Side-chain recognition between a minibinder and a Tepidiforma YbhB/YbcL protein

The starting design was a 64-residue minibinder set against the loops and strands of a YbhB/YbcL family Raf kinase inhibitor-like protein from Tepidiforma. All structures and binding changes described here were predicted by computation, and none was observed in an experiment.

Target sequence: MERFRSWLTFGALAAAALLAPACGGREPLDLPEPPGRLAVTSPAFTDGAAIPPGYTCDGPDRSPPLRWEGAPEGTVAFAIVVDDPDAGGFVHWLAWNLPAEVDALDSGASPGGPMPPGTIEAKNDFGRAGYGGPCPPRGKEHRYRFLIYALDAPLAAGPGAPRDDVEREIARHAIAAGELAGRYRRR

Starting binder sequence: DVEYDAESYRRIAEARRLVLDENDFEEAKEILLAVFEELGDDEYDEEKVDEVVEEFKDNPRSWF

Predicted starting complex, target first:
């Protein structure tokens, strides 16, 4: 009976440890829905259309060109999130503090291209900084969201910040958002 | 065709992380076997799951 008392206290502490966020950012982002709207487009594909292979693992795997319009007054920075809601919110791109005067990115801005000065790129869920394109299982089509957030303050988070901190700062500061959706199937 | 749900993909991504970041191939394999059994995807027996683990090593971008 006496050994039992010691184990019960340790058991409670172990249960609390299981609630800690996992390293590696495997949880989907909890993304805000701010009242303002951006129009997000790409010259490479229309909303809901197939993403060209050049922006996927079946090609050079560089970011597509993006454009956005409608940033409200008070916008001082932008954030980019690309995820796969069909794959549990797998994060393909997370970037923030794009300057307020930027409303477009050229094809291939990430990875390794010139992102606008001041931009921070986190590791994506592939484990690399910047954009990693669609690579769904063969025979399955996934949807990919290209989300842009207008922010009323720059985020304090640096490139190694915990993903929960980045997510919380986006939610706190987002005053507008827009989405461009694409699809991809490997064949 | 078996449809995969969002939770199954999150578990597959965790198996991928175990392979790539921790070299924990046994736990990754256990997760994958459980996921494919729960999905009822009979294509993924033990041999096929071994191939998925090797695919994560050789092409880490696959499945997403």
């Amino acid at each position: 009976m006496e050994r039992f008392r010691s184990w019960l206290t340790f058991g409670a502490l172990a249960a609390a440890a299981l609630l800690a966020p996992a390293c590696g950012g495997r949880e989907p982002l909890d993304l805000p829905e701010p009242p303002g709207r951006l129009a997000v487009t790409s010259p490479a594909f229309t909303d809901g259309a197939a993403i060209p292979p050049g922006y996927t693992c079946d090609g050079p795997d560089r970011s597509p060109p993006l454009r956005w319009e409608g940033a409200p007054e008070g916008t001082v920075a932008f954030a980019i999130v690309v995820d796969d809601p069909d794959a549990g919110g797998f994060v393909h791109w997370l970037a923030w503090n794009l300057p307020a005067e930027v409303d477009a990115l050229d094809s291939g801005a990430s990875p390794g291209g010139p992102m606008p000065p001041g931009t921070i790129e986190a590791k994506n869920d592939f484990g690399r900084a910047g954009y990693g394109g669609p690579c769904p299982p063969r025979g399955k089509e996934h949807r990919y969201r290209f989300l842009i957030y207008a922010l009323d303050a720059p985020l304090a988070a640096g490139p190694g910040a915990p993903r929960d901190d980045v997510e919380r700062e986006i939610a706190r500061h987002a005053i507008a958002a827009g989405e461009l959706a694409g699809r991809y199937r490997r064949r | 065709d078996v449809e995969y749900d969002a939770e199954s993909y999150r578990r597959i991504a965790e198996a991928r992380r175990l392979v790539l970041d921790e070299n924990d191939f046994e736990e990754a394999k256990e997760i994958l076997l459980a996921v494919f059994e729960e999905l009822g995807d009979d294509e993924y027996d033990e041999e096929k799951v071994d191939e998925v683990v090797e695919e994560f090593k050789d092409n880490p971008r696959s499945w997403f």

The binder's first strand placed V2 and Y4 against target K140. Its first helix presented Y9, R10, A13, R16 and D21 to a surface that included target R26, A87, G88, F90, F126 and H142. Its C-terminal loop paired R61 with target D61, while W63 and F64 formed main-chain hydrogen bonds with target C135.

The first mutant, F64W, enlarged the binder's terminal phenylalanine, which lay against target A87, F90 and F126 and hydrogen-bonded through its backbone to H92, Y144 and C135. Against the running best, at this point the starting design, it lost on predicted affinity. No reliable bound arrangement emerged, so a poor fit of the larger ring could only be inferred.

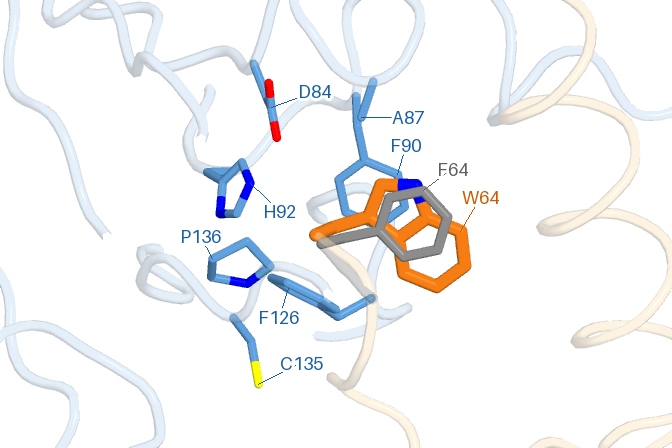
F64W near target F90, H92 and F126, with the old side chain in gray, the new one in orange and target residues in blue. Dashes in these pictures mark polar contacts in a single prediction; the discussion ignores those that don't recur across predictions.

F64V replaced the same ring, beside target F90 and F126, with a short branched side chain. It rendered the binder less potent in predicted binding. This mutant could not be placed with confidence either; valine may have been too small to cover the surface that phenylalanine did.

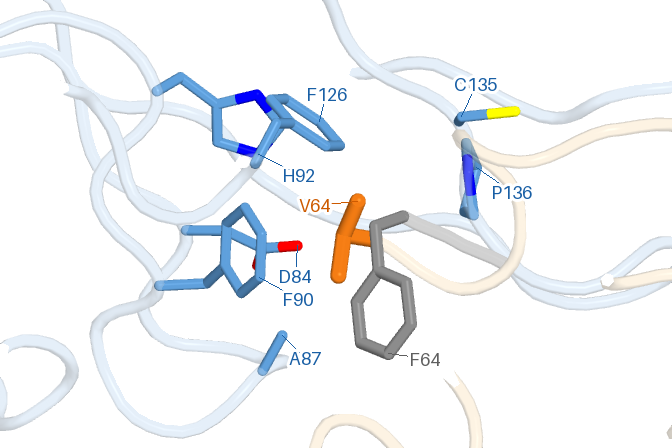
F64V with target A87, F90, H92 and F126.

R16E reversed the charge of a helix residue that rested on target F126, hydrogen-bonded to the backbones of D125 and F126, and lay near R26. The computed verdict was strongly detrimental, and the binding geometry became uncertain. Glutamate cannot donate hydrogen bonds to backbone carbonyls, a loss that probably outweighed any attraction to target R26.

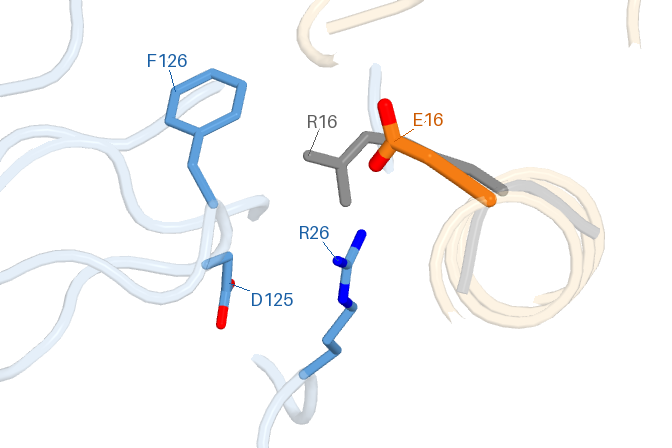
R16E with target R26, D125 and F126.

R17K kept the charge at the next helix position, where arginine only grazed target R26. The mutant was predicted to associate about as readily as the running best. Lysine settled against R26, but this brought two positive charges close, perhaps cancelling the value of the contact.

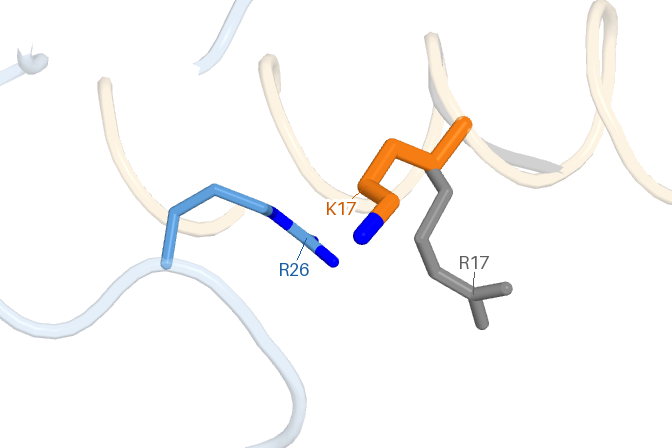
R17K beside target R26, with the old binder laid onto the new pose.

D21A removed the helix carboxylate that formed a salt bridge with target R26. What it produced was essentially unaltered predicted binding. Alanine made no lasting contact with the target, which suggested that the bridge had been worth little, as is common for ion pairs exposed to water.

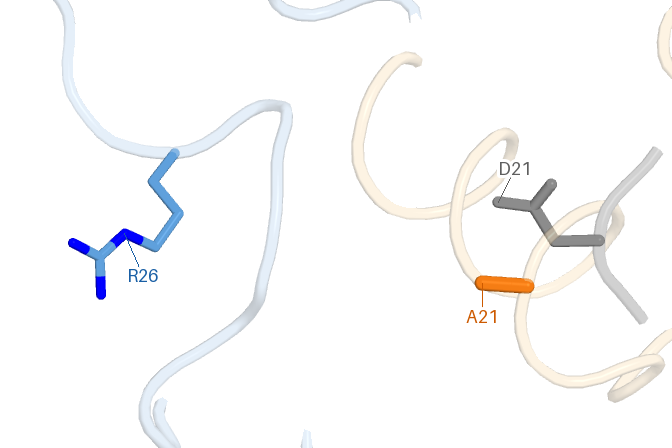
D21A with target R26.

R17I put a branched hydrocarbon in place of the arginine that skimmed target R26. The mutant was expected to bind about as tightly as the running best, still the starting design. Isoleucine met R26 just as lightly. Elsewhere, binder R10 and A13 left target G88 and F90, and binder R16 lost its bond to target D125, apparently at little net cost.

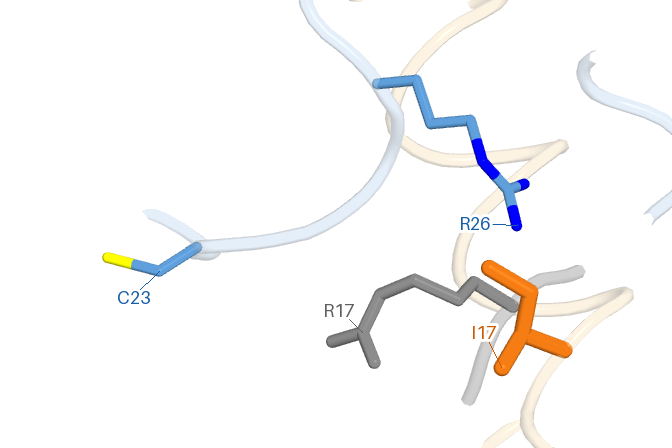
R17I with target C23 and R26.

P60A changed a proline in the binder's C-terminal loop that had only brushed target F126. Against the running best, it won on predicted affinity and was carried forward. Alanine had no persistent target partner, and the bond from binder R16 to target D125 disappeared, so the contacts did not explain the gain. Releasing proline's backbone constraint may have let the loop settle more comfortably.

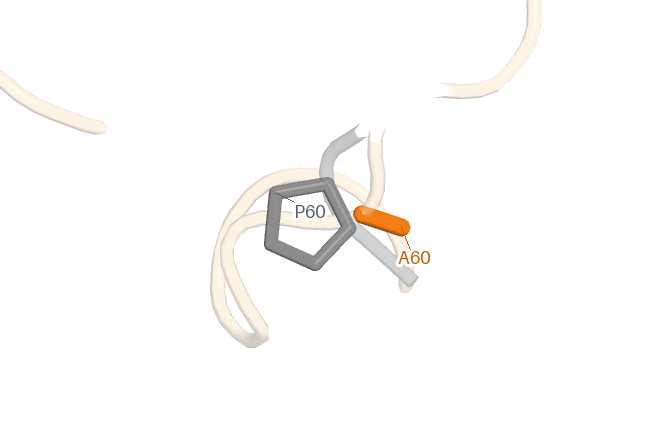
P60A, with no target residue close enough to be drawn.

On this background, F64L offered an aliphatic side chain where phenylalanine met target F90 and F126. It left the binder less potent in the model. Leucine kept both contacts and the backbone hydrogen bonds, but the binder shifted, its Y4 leaving target K140 and its E14 leaving target G24 and G25. The flat ring may have helped to orient the whole binder.

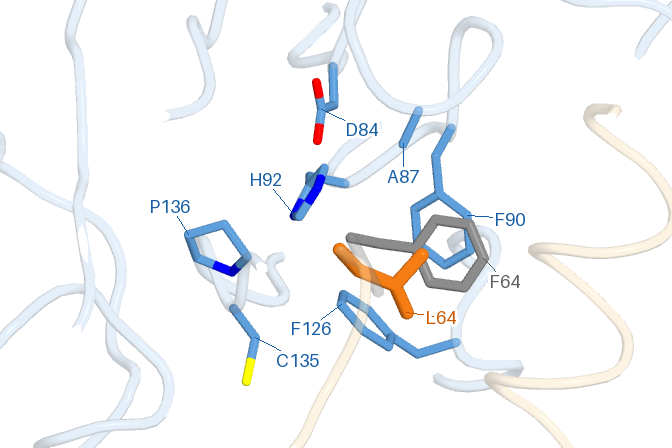
F64L with target F90, H92, F126 and C135.

R61N shortened and neutralized a binder loop residue that formed a salt bridge with target D61, touched F126 and C135, and lay near the positive R128. The substitution was computed to be beneficial, making P60A+R61N the running best. Asparagine hydrogen-bonded to both target D61 and R128 while staying against F126 and C135, and binder N59 gained a bond to R128. A neutral amide, able to donate and accept, probably suited this patch of mixed charge better than a cation did.

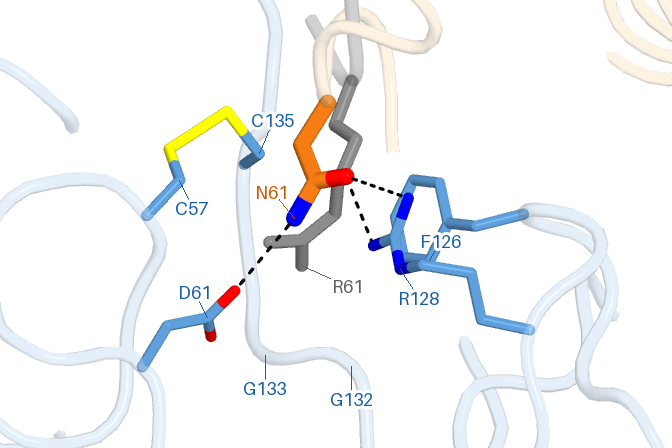
R61N with target D61, F126, R128 and C135.

A13R introduced a long cation where a helix alanine sat against target F90 and made a backbone hydrogen bond to R26. The mutant was predicted to associate less readily than the running best. Arginine touched target R26 and F90 and formed a salt bridge with D125, but also approached the like-charged R163. The binder moved, and although its loop found new contacts, N59 lost target R128 and N61 lost target D61 and F126. Making room for arginine seemed to have displaced a better set of interactions.

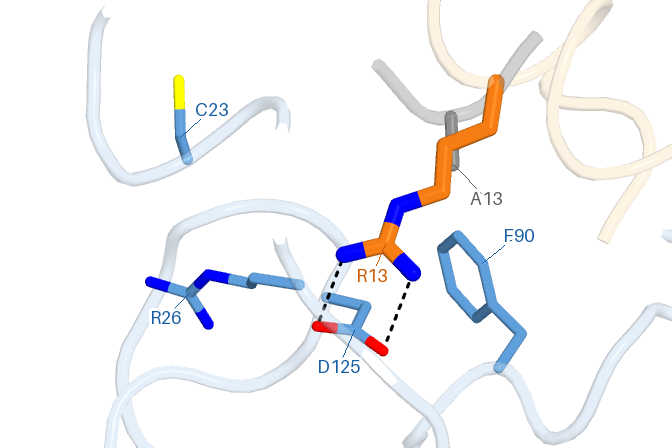
A13R with target R26, F90 and D125.

S62W placed an indole at a loop position where serine had scarcely reached target C135. The result was much weaker predicted binding. Tryptophan made only glancing contact with target C135, P136, P137, R138 and R186. These contacts did not account for so large a loss, though the loop may have accommodated the bulk poorly.

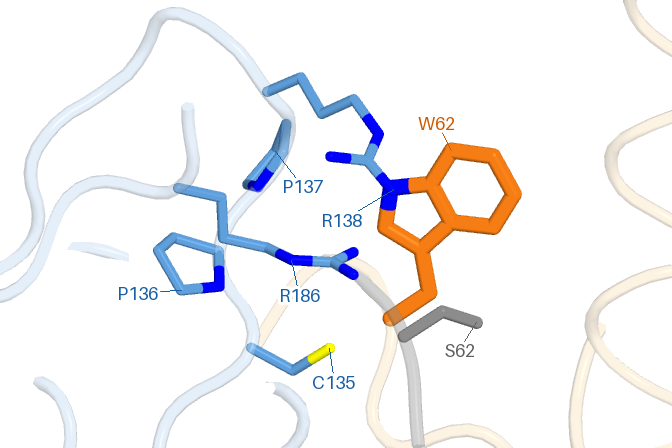
S62W with target C135, P136, P137, R138 and R186.

Y9L removed a helix tyrosine that nestled among target D86, A87, P137 and H142 and hydrogen-bonded to the histidine. The mutant was expected to bind far less tightly than the running best. It yielded no dependable complex. Leucine lacks both the ring and the hydroxyl, and either loss could have been responsible.

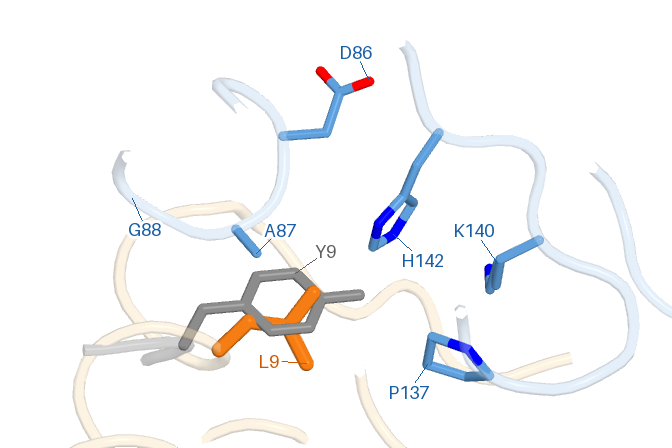
Y9L with target D86, A87, P137 and H142.

F64Y added a hydroxyl to the terminal ring lying against target A87, F90 and F126. Against the running best, it lost heavily on predicted affinity. Tyrosine kept the same partners and backbone hydrogen bonds, so the contacts offered no explanation. One possibility was the cost of burying a polar group among nonpolar neighbors.

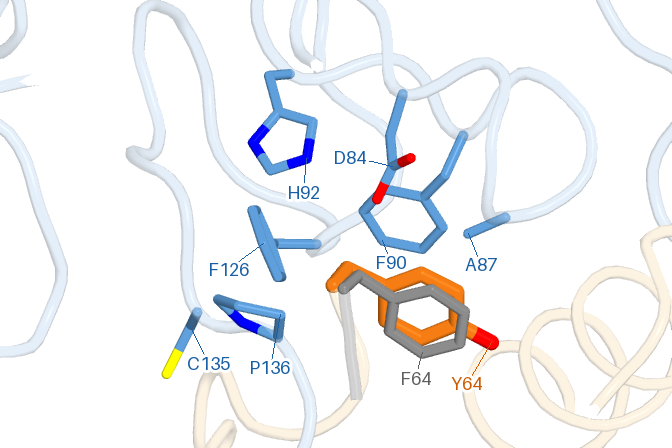
F64Y with target D84, A87, F90 and F126.

F64W was then tried on the P60A+R61N background, where phenylalanine had the same target partners as at the start. It rendered the binder far less potent in predicted binding. Tryptophan retained target F90, F126 and the backbone bonds, but not A87. Binder R10 and S62 gained contacts with target P28 and R186, while binder Y9 left target D86 and binder N61 lost its bonds to target D61 and R128. The larger ring appeared to fit only at its neighbors' expense.

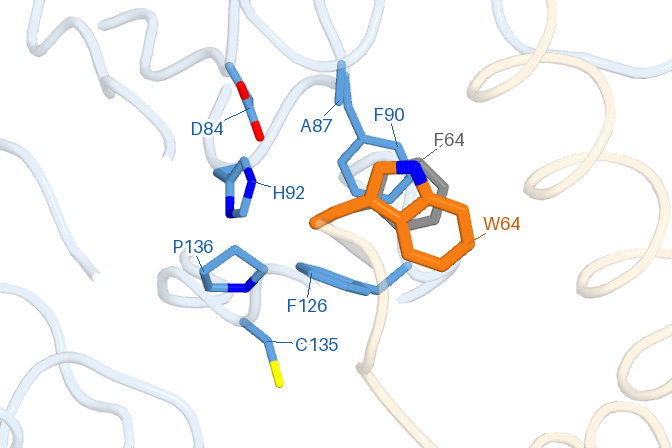
F64W with target A87, F90, F126 and C135.

S62A took the hydroxyl from the loop serine that lightly touched target C135. The computed verdict was favorable, and P60A+R61N+S62A became the running best. Alanine remained in marginal contact with C135, while binder E55 gained a salt bridge with target R186 and binder N59 lost its bond to target R128. The benefit was probably indirect, with a small nonpolar residue favoring a better seating of the loop.

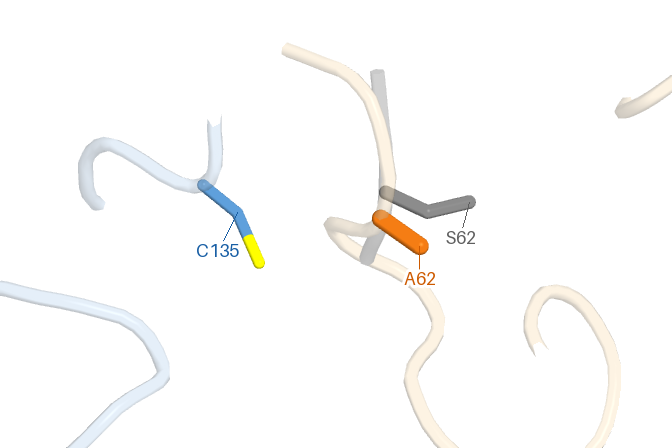
S62A with target C135.

N59E put a negative charge on a loop residue at the fringe of target C57, C135 and R186. The mutant was predicted to associate much less readily than the running best. Its position on the target was too uncertain to reveal a cause. The asparagine may have mattered more for the loop's shape than for direct contact.

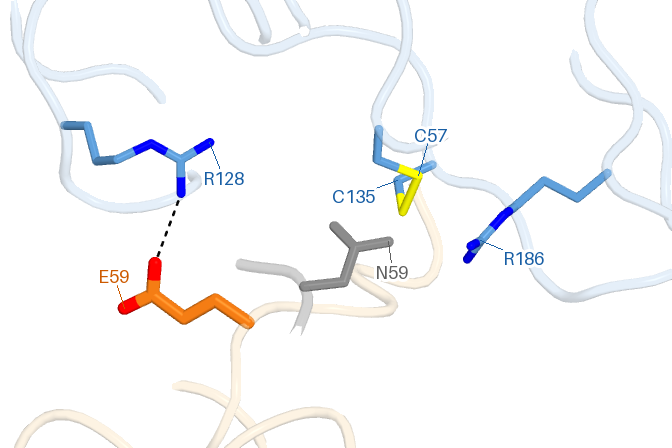
N59E with target C57, R128, C135 and R186.

W63F reduced the ring of a loop residue that leaned on target P137 and shared a main-chain hydrogen bond with C135. What it produced was weaker predicted binding. Both interactions survived, and binder Y4 also came against target P137, so no lost contact explained the result. The broader indole may simply have covered the proline better.

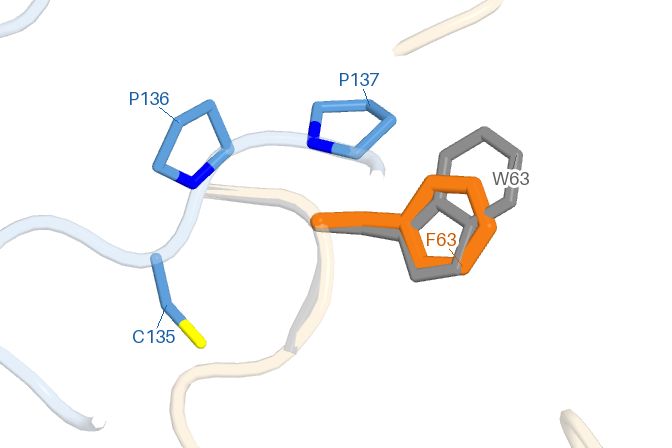
W63F with target C135, P136 and P137.

R16F substituted an aromatic ring for the helix arginine, which now lay on target F126, bonded to its backbone and sat near R128. The mutant was expected to bind far less tightly than the running best. Phenylalanine contacted target F90 and F126 but gave up the hydrogen bond. Binder D21 regained its bridge to target R26, whereas binder Y9, E55 and N61 lost their links to target D86, R186 and D61, respectively. Together with R16E, this suggested that the position needed a long hydrogen-bond donor.

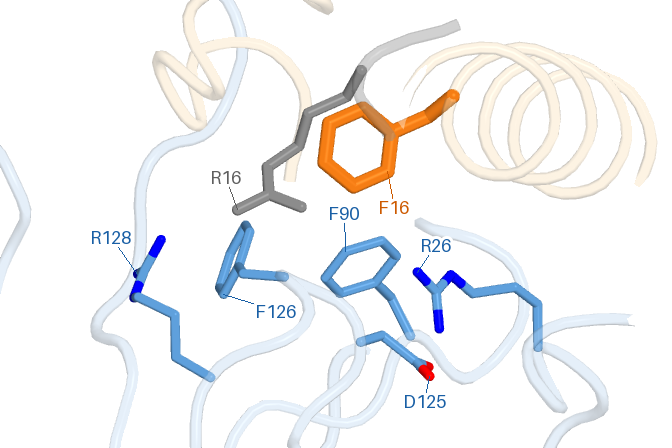
R16F with target F90, D125, F126 and R128.

The best design overall was P60A+R61N+S62A. It had a confidently modelled interface and was predicted to bind far better than the starting design.

Final binder sequence: DVEYDAESYRRIAEARRLVLDENDFEEAKEILLAVFEELGDDEYDEEKVDEVVEEFKDNANAWF

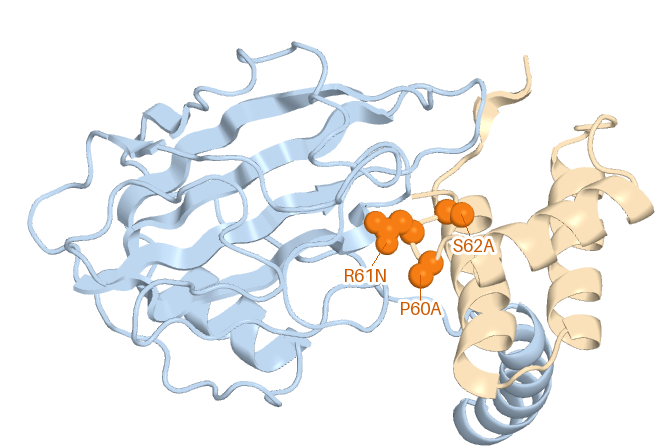
The whole final complex, with the target in pale blue, the binder in pale orange and the side chains of P60A+R61N+S62A as orange spheres.

The predictions favored a binder anchored by Y9 and R16 on the first helix and by W63 and F64 at the C terminus. Tyrosine suited position 9, with a ring beside target P137 and a hydrogen bond to H142. Arginine at 16 reached the backbone of target F126, and tryptophan at 63 covered target P137. Position 64, against target A87, F90 and F126, favored phenylalanine over every smaller, larger or more polar replacement tried. In the preceding loop, the preference was for alanine at 60 and 62 and a neutral amide at 61 that could bond to both target D61 and R128.

Binder positions 17 and 21, facing target R26, tolerated the changes tried but offered no predicted gain. The predictions argued against replacing the anchors, against arginine at 13 or tryptophan at 62, where small residues fared better, and against glutamate at 59.